# Fitting a minibinder to a charged site on a glyoxalase-like protein

A protein surface rich in arginine and lysine poses an awkward chemical problem. Acidic side chains can pair with it, but water competes for every charge, and aromatic rings and prolines scattered among those charges call for a different kind of partner. That was the site facing an 88-residue minibinder on a glyoxalase-like domain-containing protein from Pseudonocardiaceae. Every structure and binding outcome here was computed, and none was measured.

Target sequence: MSPIGMTTTATGTPCWLEISTPDPAATKRFYSALFGWEFEGAVATLFGDPVAGVRHEPEAALGWTPYLSISDFAETAARAKRYGGKLIGEPDPEGRSLLRDPAGTRVGLCVPSQAWRFTAGVPGSLVWAELVTARATLADRFYGAVFGHEQRQFGDGRKFDYVVWYSGGESVLARVRMALDTPPDVPARWIAQFAVDPDLGFEATLGRARRLGARLRFKPYTSALGRVAVLSDPLGTRFAIIDPEAADESAWGAGSDDPYDD

Starting binder: MLTEKEIKEIIKALIEALAELSEEMTPEEVEDEILDFYGVKNIEELVKYLKKNEYTKEDILRSMFNGVFPGGPPFSDEEYEAFKEKTE

The two are predicted to dock like this:
Amino acid sequence: MSPIGMTTTATGTPCWLEISTPDPAATKRFYSALFGWEFEGAVATLFGDPVAGVRHEPEAALGWTPYLSISDFAETAARAKRYGGKLIGEPDPEGRSLLRDPAGTRVGLCVPSQAWRFTAGVPGSLVWAELVTARATLADRFYGAVFGHEQRQFGDGRKFDYVVWYSGGESVLARVRMALDTPPDVPARWIAQFAVDPDLGFEATLGRARRLGARLRFKPYTSALGRVAVLSDPLGTRFAIIDPEAADESAWGAGSDDPYDD
Amino acid sequence: MLTEKEIKEIIKALIEALAELSEEMTPEEVEDEILDFYGVKNIEELVKYLKKNEYTKEDILRSMFNGVFPGGPPFSDEEYEAFKEKTE
């Protein structure tokens, strides 16, 4: 058992989450007001439990970046390079590093340590993350090869092309192909989904986000994991809120690798 | 064949129609999403992009709809037909 709190032992599972922002103070104000996060320096907490980090990037808002658990940095970095990824920057003192995947999107690497803690799956924290990309097949190939994710296709593969990635039999992330007719050079991004407080509910949380300056990116919809609204925060970073109590397991349709579904 | 002025007028009309069809998004939110969908900074850049790539009115209509109402379970062909009716 790892003494580092909520870091998972399964390779390729989210073990940290970080937002890159040119204005940490504005970012902290927004997410504090929306989710009740408190900050210990660059670390957001709920009731003392770490839920995310804030990274100052003065010249670019890079968005939310998930960090994925790995067992061996050198081995993972070598696989990433073989499949078109590139290391960026130096590893931090916590043993976390950043990669750029072949489509140019950042993803983090985390070797679990004794001191590390990450809380997810509770109200106000990360529940899900999706990579939205025009290069969906490239993403499947890279993340599958580097992190060992098993993959299951949902949707028709054309209008709705959604692949769930699995580690150790558990769903850990997804990627979704960008909408039809998206220009080929539009950059991919991660959309982190944060659980609403069930005592407030989805609509009240959405209304609060918009009063705080968030903008709605799509009409809210129901997914297999819950009722979702995709937003941009006041600085333009995409994220989502999700109400897991309103999930519709049939919303994605049958998976393409289901052995019992014809 | 479309001029930049014609393209700009089409874009503005479609933004209003898409906002109305969405029932929840403001025209400003629709514009922001459209600019992001095409990977451009503002309407002037969008006009130049669409002109350079020789978009027809039908191309603009379809691609802007898909940019705001991406495919999959929450959206349907009925929504696209309703959008087409609003742009007549």

In the starting model, the binder's second helix presented E28, E29, D32, E33 and D36 to the target's R189, R210, R215, R217 and R238. Just before that helix, binder M25 lay against target L216, R217 and F218. Other parts of the binder reached the target loop holding D181 and P183, and the region around target K159 and F160. Each round mutated the best design so far and was judged against it.

## Round 1: M25E+D36S

Binding was modelled for M25E+D36S, which hurt it severely. Binder M25 had rested on target L216, R217 and F218, while binder D36 had formed salt bridges with target R189 and R238. The variant could not be placed reliably on the target. Putting a charge on a greasy patch and removing one from between two arginines could each have been costly. The starting design stayed.

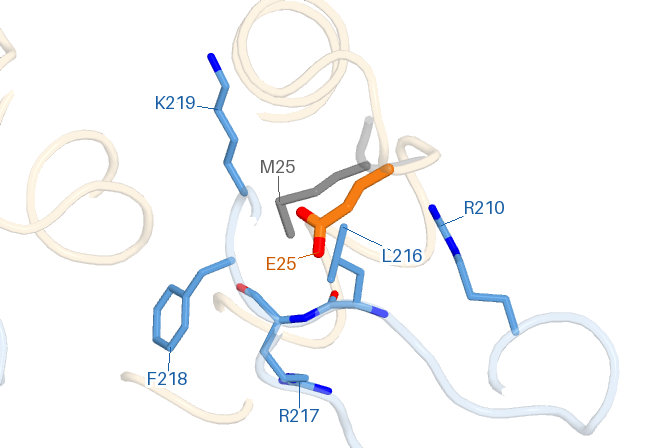
M25E laid onto the earlier design's pose, with the old side chain in gray, the new one in orange and target R210 and L216 through K219 in blue. Throughout, dashed lines are the polar contacts of just the one model drawn; the description keeps to bonds found in a majority of the models.

## Round 2: F37Y+S63A+D77E

The F37Y+S63A+D77E mutant should bind far less avidly than the starting design. Binder F37 had leaned on target D181, T182 and P183, binder S63 had touched target D181, and binder D77 had paired with target K159. Although each change was chemically modest, together they left no trustworthy model of the complex, and the cause could not be singled out. The trio was dropped.

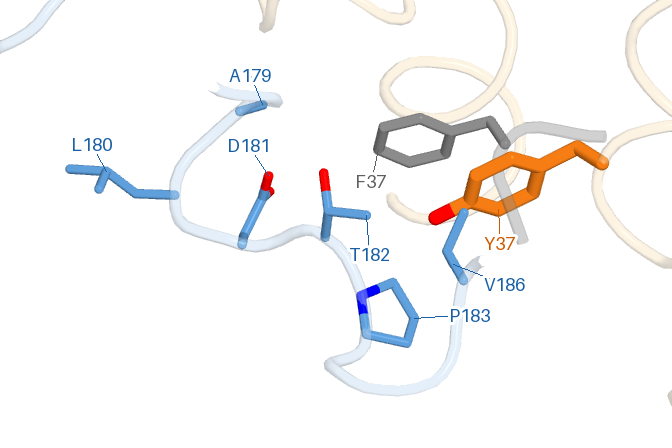
F37Y beside the target stretch from A179 to P183, plus V186.

## Round 3: Y49M+P73V

Given Y49M+P73V, the variant was expected to fall far short of the starting design in binding. Binder Y49 had sat against target P183, and binder P73 against target F160 and A251. Again no dependable binding arrangement emerged. Aromatic rings stack well on proline, so losing the tyrosine may have mattered, but the valine could also have disturbed its loop. Neither was kept.

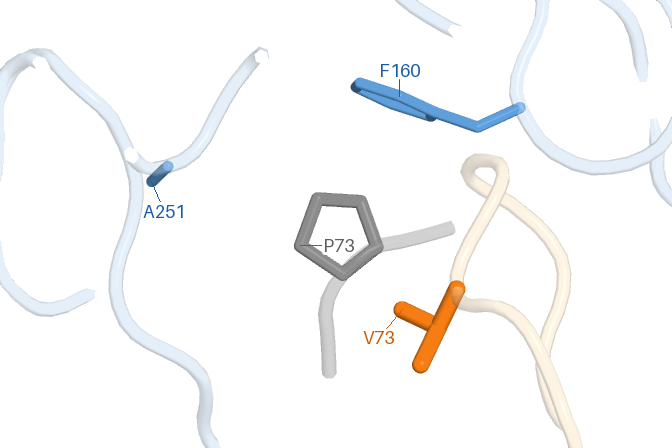
P73V laid onto the earlier design's pose, near target F160 and A251.

## Round 4: F69Y

F69Y in the binder was expected to leave affinity essentially intact. The phenylalanine had no consistent contact with the target, and the tyrosine only grazed target F218. Elsewhere, binder F37 lost touch with target D181. The added hydroxyl apparently found nothing useful to do, and F69 stayed.

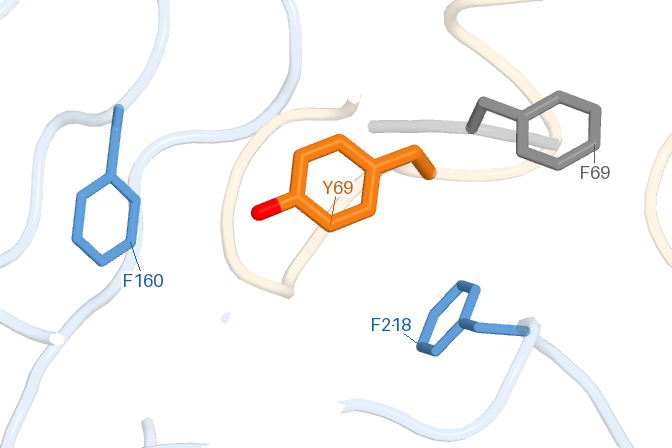
F69Y with target F160 and F218.

## Round 5: D36E

Binding was predicted for D36E, and it suffered badly. The binder's aspartate had bridged target R189 and R238, whereas the glutamate variant had no credible docked position. The charge was the same and the side chain just one carbon longer, which suggests that these arginines need a carboxylate at a particular distance from the helix. This would also fit the loss in round 1. D36 was retained.

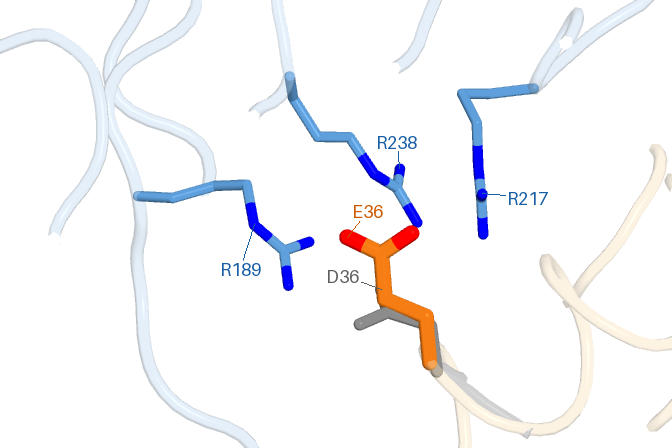
D36E laid onto the earlier design's pose, among target R189, R217 and R238.

## Round 6: Y38K+P73Q+D77E

The Y38K+P73Q+D77E mutant should bind more avidly than the starting design. Binder Y38 had only brushed target P183 and V186, but K38 formed a salt bridge with target D181 and a hydrogen bond to its backbone. Binder Q73 lay on target Y221, in place of the proline's contacts with target F160 and A251. Binder E77 kept only a faint contact with target K159.

The binder also gained hydrogen bonds from Y55 and S63 to target D181, and a backbone hydrogen bond between S22 and target K219. Its D32 stopped packing against target R215, and its F37 drew away from target D181 and T182. Better partners for that target aspartate offer a plausible explanation, though no single mutation could claim the gain. All three were carried forward.

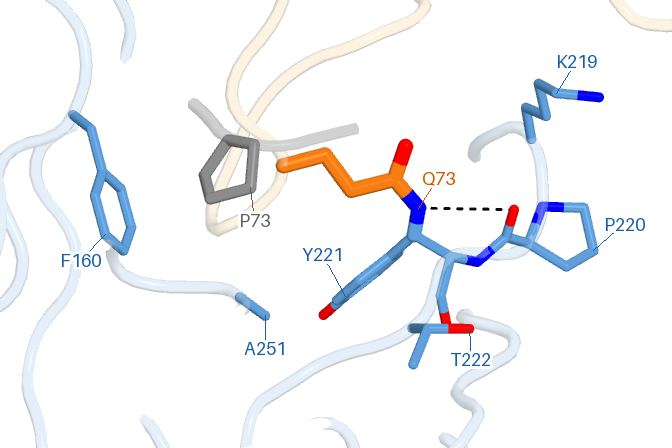
P73Q with target F160, K219, P220, Y221, T222 and A251.

## Round 7: P70G

Given P70G, the variant was expected to surpass the best design so far in binding. The binder's proline had rested on target F218, and the glycine made no lasting contact. However, binder V68 gained a hydrogen bond between its backbone and that of target K219, and binder P74 settled on target F160. Exchanging the most constrained residue for the most flexible probably let this segment fit more closely. G70 was kept.

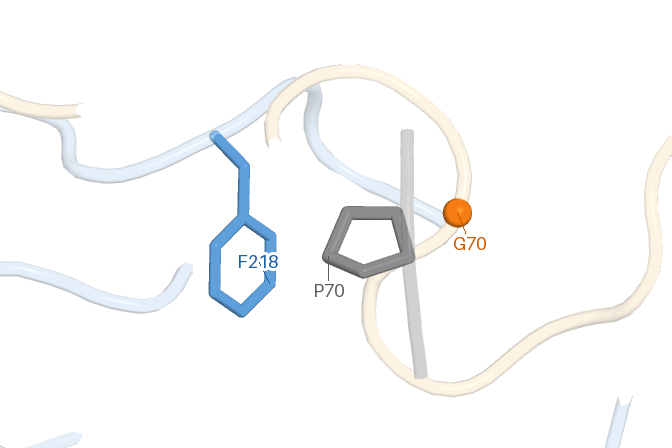
P70G next to target F218.

## Round 8: M25V

M25V in the binder was expected to lower affinity sharply. Valine still touched target L216 and F218 but no longer reached R217. Two backbone-mediated hydrogen bonds also disappeared, from binder D32 to target R217 and from binder V68 to target K219, while binder F75 picked up a contact with target K159. Being hydrophobic was apparently not enough: methionine's long, flexible chain seems to fill space that a short, branched one cannot. M25 stayed.

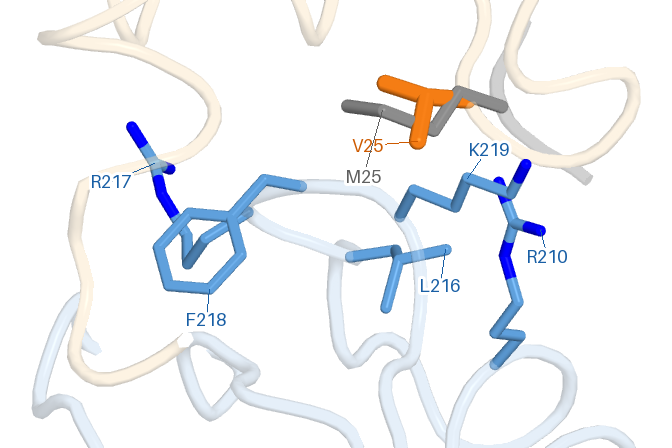
M25V with target R210, L216, R217, F218 and K219.

## Round 9: D32E+V68I

Binding was modelled for D32E+V68I, which helped it. Binder D32 had made a salt bridge with target R215 and a backbone hydrogen bond with target R217. The longer E32 formed salt bridges with both arginines and also lay against R215. Binder I68 preserved valine's backbone hydrogen bond to target K219. The extra charge pair was the more visible change, but that did not establish it as the cause. Both mutations went forward.

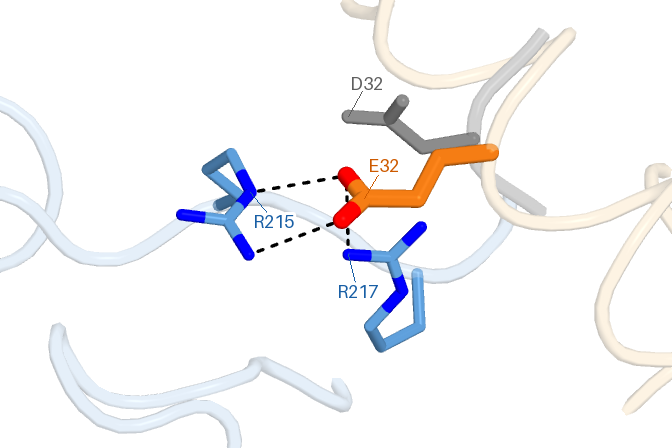
D32E with target R215 and R217.

## Round 10: E24Q+M25S+E32Q

The E24Q+M25S+E32Q mutant should bind much less avidly than the best design so far. Binder E24 had touched target P220 and made a backbone hydrogen bond with target R210, despite sitting near the like charge of target E203. The binder now adopted a different pose, in which Q24 only skimmed target R210 and A214 through L216.

Binder S25 had just a glancing contact with target R215 in place of methionine's packing, and neutral Q32 lost both salt bridges. Any relief from repulsion was presumably outweighed, and the variant was discarded.

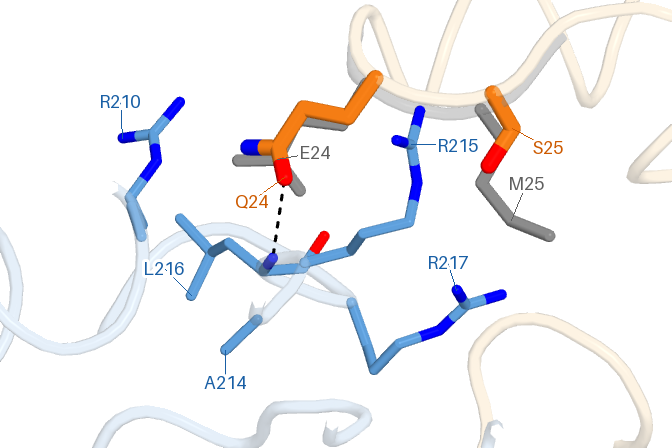
E24Q and M25S, with the old binder laid onto the new pose, near target R210 and A214 through R217.

## Round 11: F37Q

Given F37Q, the variant was expected to outdo the best design so far in binding. By this stage binder F37 had only marginal contact with target T182, P183 and V186, and the same was true of glutamine. Binder K38 even lost its hydrogen bond to the backbone of target D181. The contacts did not explain the gain, though a polar residue may suit a spot where a ring was poorly buried. Q37 was adopted.

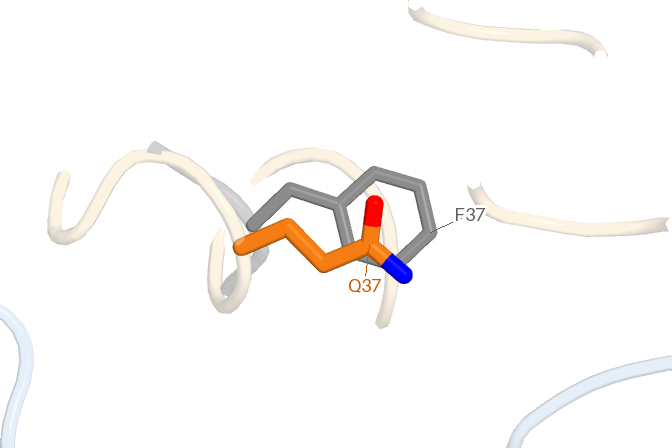
F37Q, with no target residue close enough to be drawn.

## Round 12: E28Y+D36A+I68V

E28Y+D36A+I68V in the binder was expected to reduce affinity greatly. Binder position 28 had no stable target contact before or after. A36 gave up the salt bridges to target R189 and R238, and V68 made a backbone hydrogen bond with target R217 instead of K219. The pose shifted, separating binder Q73 from target Y221 and binder P74 from target F160. Round 5 makes the loss of D36 the leading suspect, although it was not isolated here. None of the three was kept.

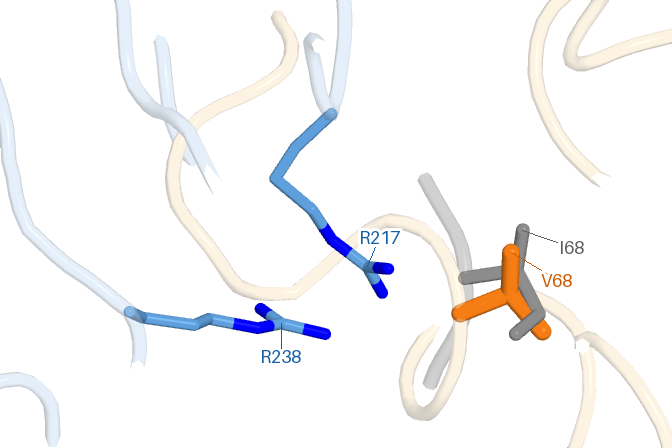
I68V, with the old binder laid onto the new pose, near target R217 and R238.

## Round 13: I68W

Binding was predicted for I68W, which damaged it heavily. The binder's tryptophan merely grazed target R217 and F218, and the backbone hydrogen bond to target K219 was gone. New packing of binder E32 on target R215 and binder E33 on target F218 did not compensate. Valine and isoleucine had both been able to support that bond, so the bulky ring probably kept the backbones apart. I68 remained.

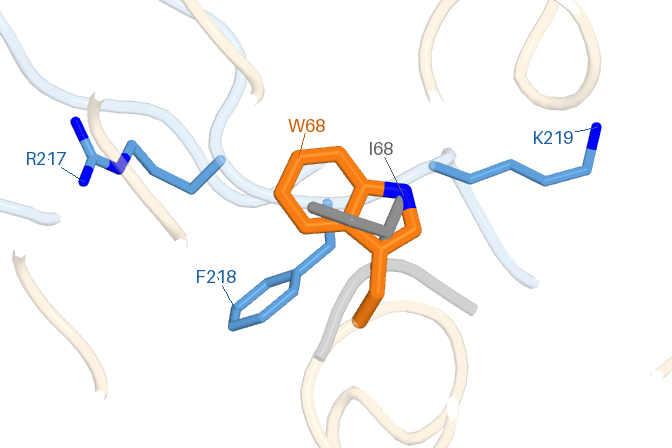
I68W with target R217, F218 and K219.

## Round 14: S22T

The S22T mutant should bind about as well as the best design so far. Serine and threonine in the binder made the same backbone hydrogen bond with target K219, so the extra methyl group seemed to make little difference. S22 was left in place.

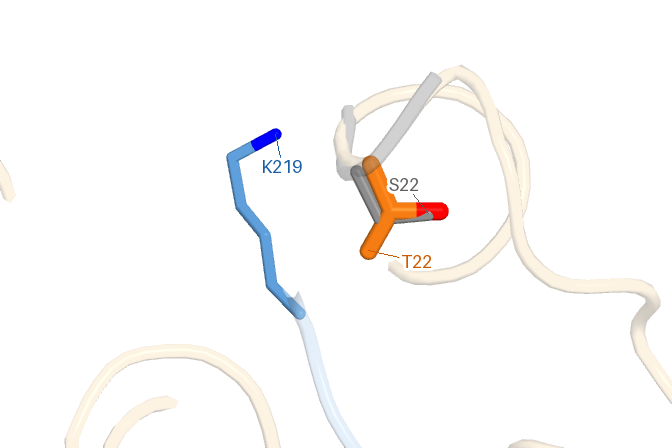
S22T near target K219.

## Round 15: N66Q

Given N66Q, the variant was expected to roughly equal the best design so far in binding. Binder N66 had hydrogen-bonded to target D181 at the start but now only brushed target A179. Glutamine added a slight touch on target K159, and binder E32 gained packing against target R215. Neither amide seemed to have a real partner here, and N66 stayed.

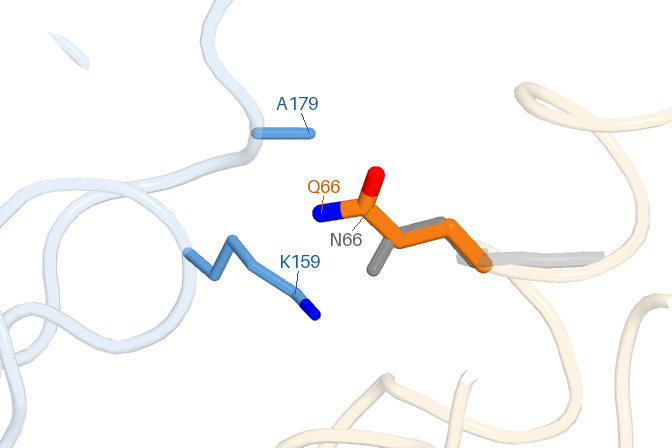
N66Q with target K159 and A179.

## Round 16: E32D

E32D in the binder was expected to leave affinity about where it was. Aspartate kept the salt bridge to target R215, while a backbone hydrogen bond replaced glutamate's salt bridge and packing with target R217. Backbone-mediated hydrogen bonds also appeared from binder E28 to target R215 and from binder K38 to target D181.

Either acid therefore seemed workable, in contrast to binder position 36. This hints that V68I contributed to the gain in round 9, although F37Q had since changed the background. E32 was retained.

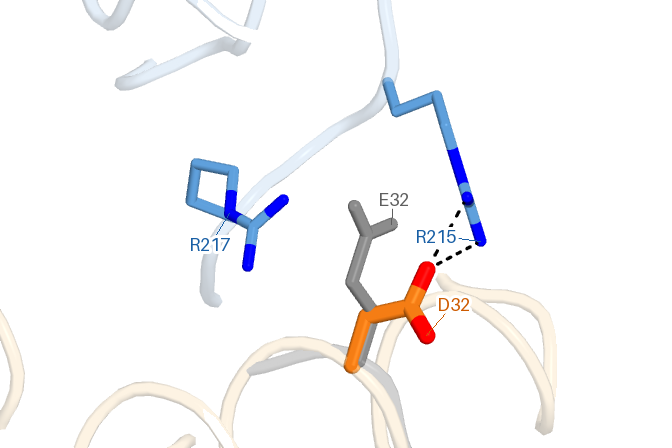
E32D with target R215 and R217.

## Round 17: K8E+N66Q

Binding was modelled for K8E+N66Q, which neither helped nor hurt it appreciably. Binder position 8 made no regular contact with the target under either charge. Binder Q66 only grazed target A179, as asparagine had, and binder E32 again packed against target R215. Both changes seemed too peripheral to matter, and neither was adopted.

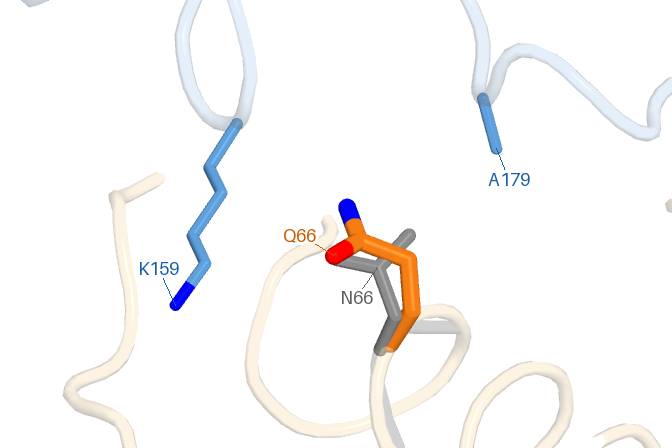
N66Q near target K159 and A179.

## The best design and what this target wants

The best design overall came from round 11 and carried D32E+F37Q+Y38K+V68I+P70G+P73Q+D77E. It was predicted to bind far better than the starting design, and its interface was modelled with confidence.

Final binder: MLTEKEIKEIIKALIEALAELSEEMTPEEVEEEILDQKGVKNIEELVKYLKKNEYTKEDILRSMFNGIFGGGQPFSEEEYEAFKEKTE

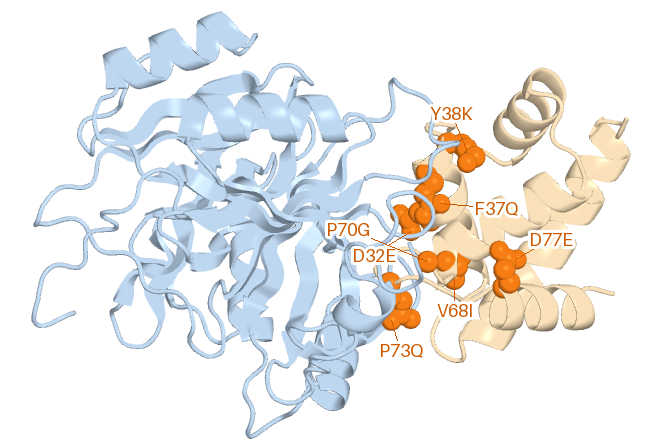
The whole final complex, with the target in pale blue, the binder in pale orange and the side chains that differ from the start as orange spheres.

The predictions favor an acidic face on the binder's second helix. Binder E29 paired with target R210, E32 with R215 and R217, E33 with R217 and R238, and D36 with R189 and R238. Position 32 accepted either acid, while every replacement of D36 came with a large predicted loss. Beside that face, the models favor methionine at binder position 25, spanning target L216 through F218.

They also favor a branched aliphatic residue at binder position 68, whose backbone bonds to target K219, with glycine at 70 and glutamine over phenylalanine at 37. Binder K38, Y55 and S63 supplied a positive charge and hydrogen bonds for target D181. Binder Y49 on target P183, Q73 on Y221, P74 on F160 and E77 paired with K159 completed the rim, though none of these residues was tested alone.

The predictions argue against shortening binder M25, lengthening or neutralizing D36, and putting a bulky ring at position 68. At this site, even a mutation that preserves charge or hydrophobicity can carry a heavy predicted cost if its length or shape does not fit.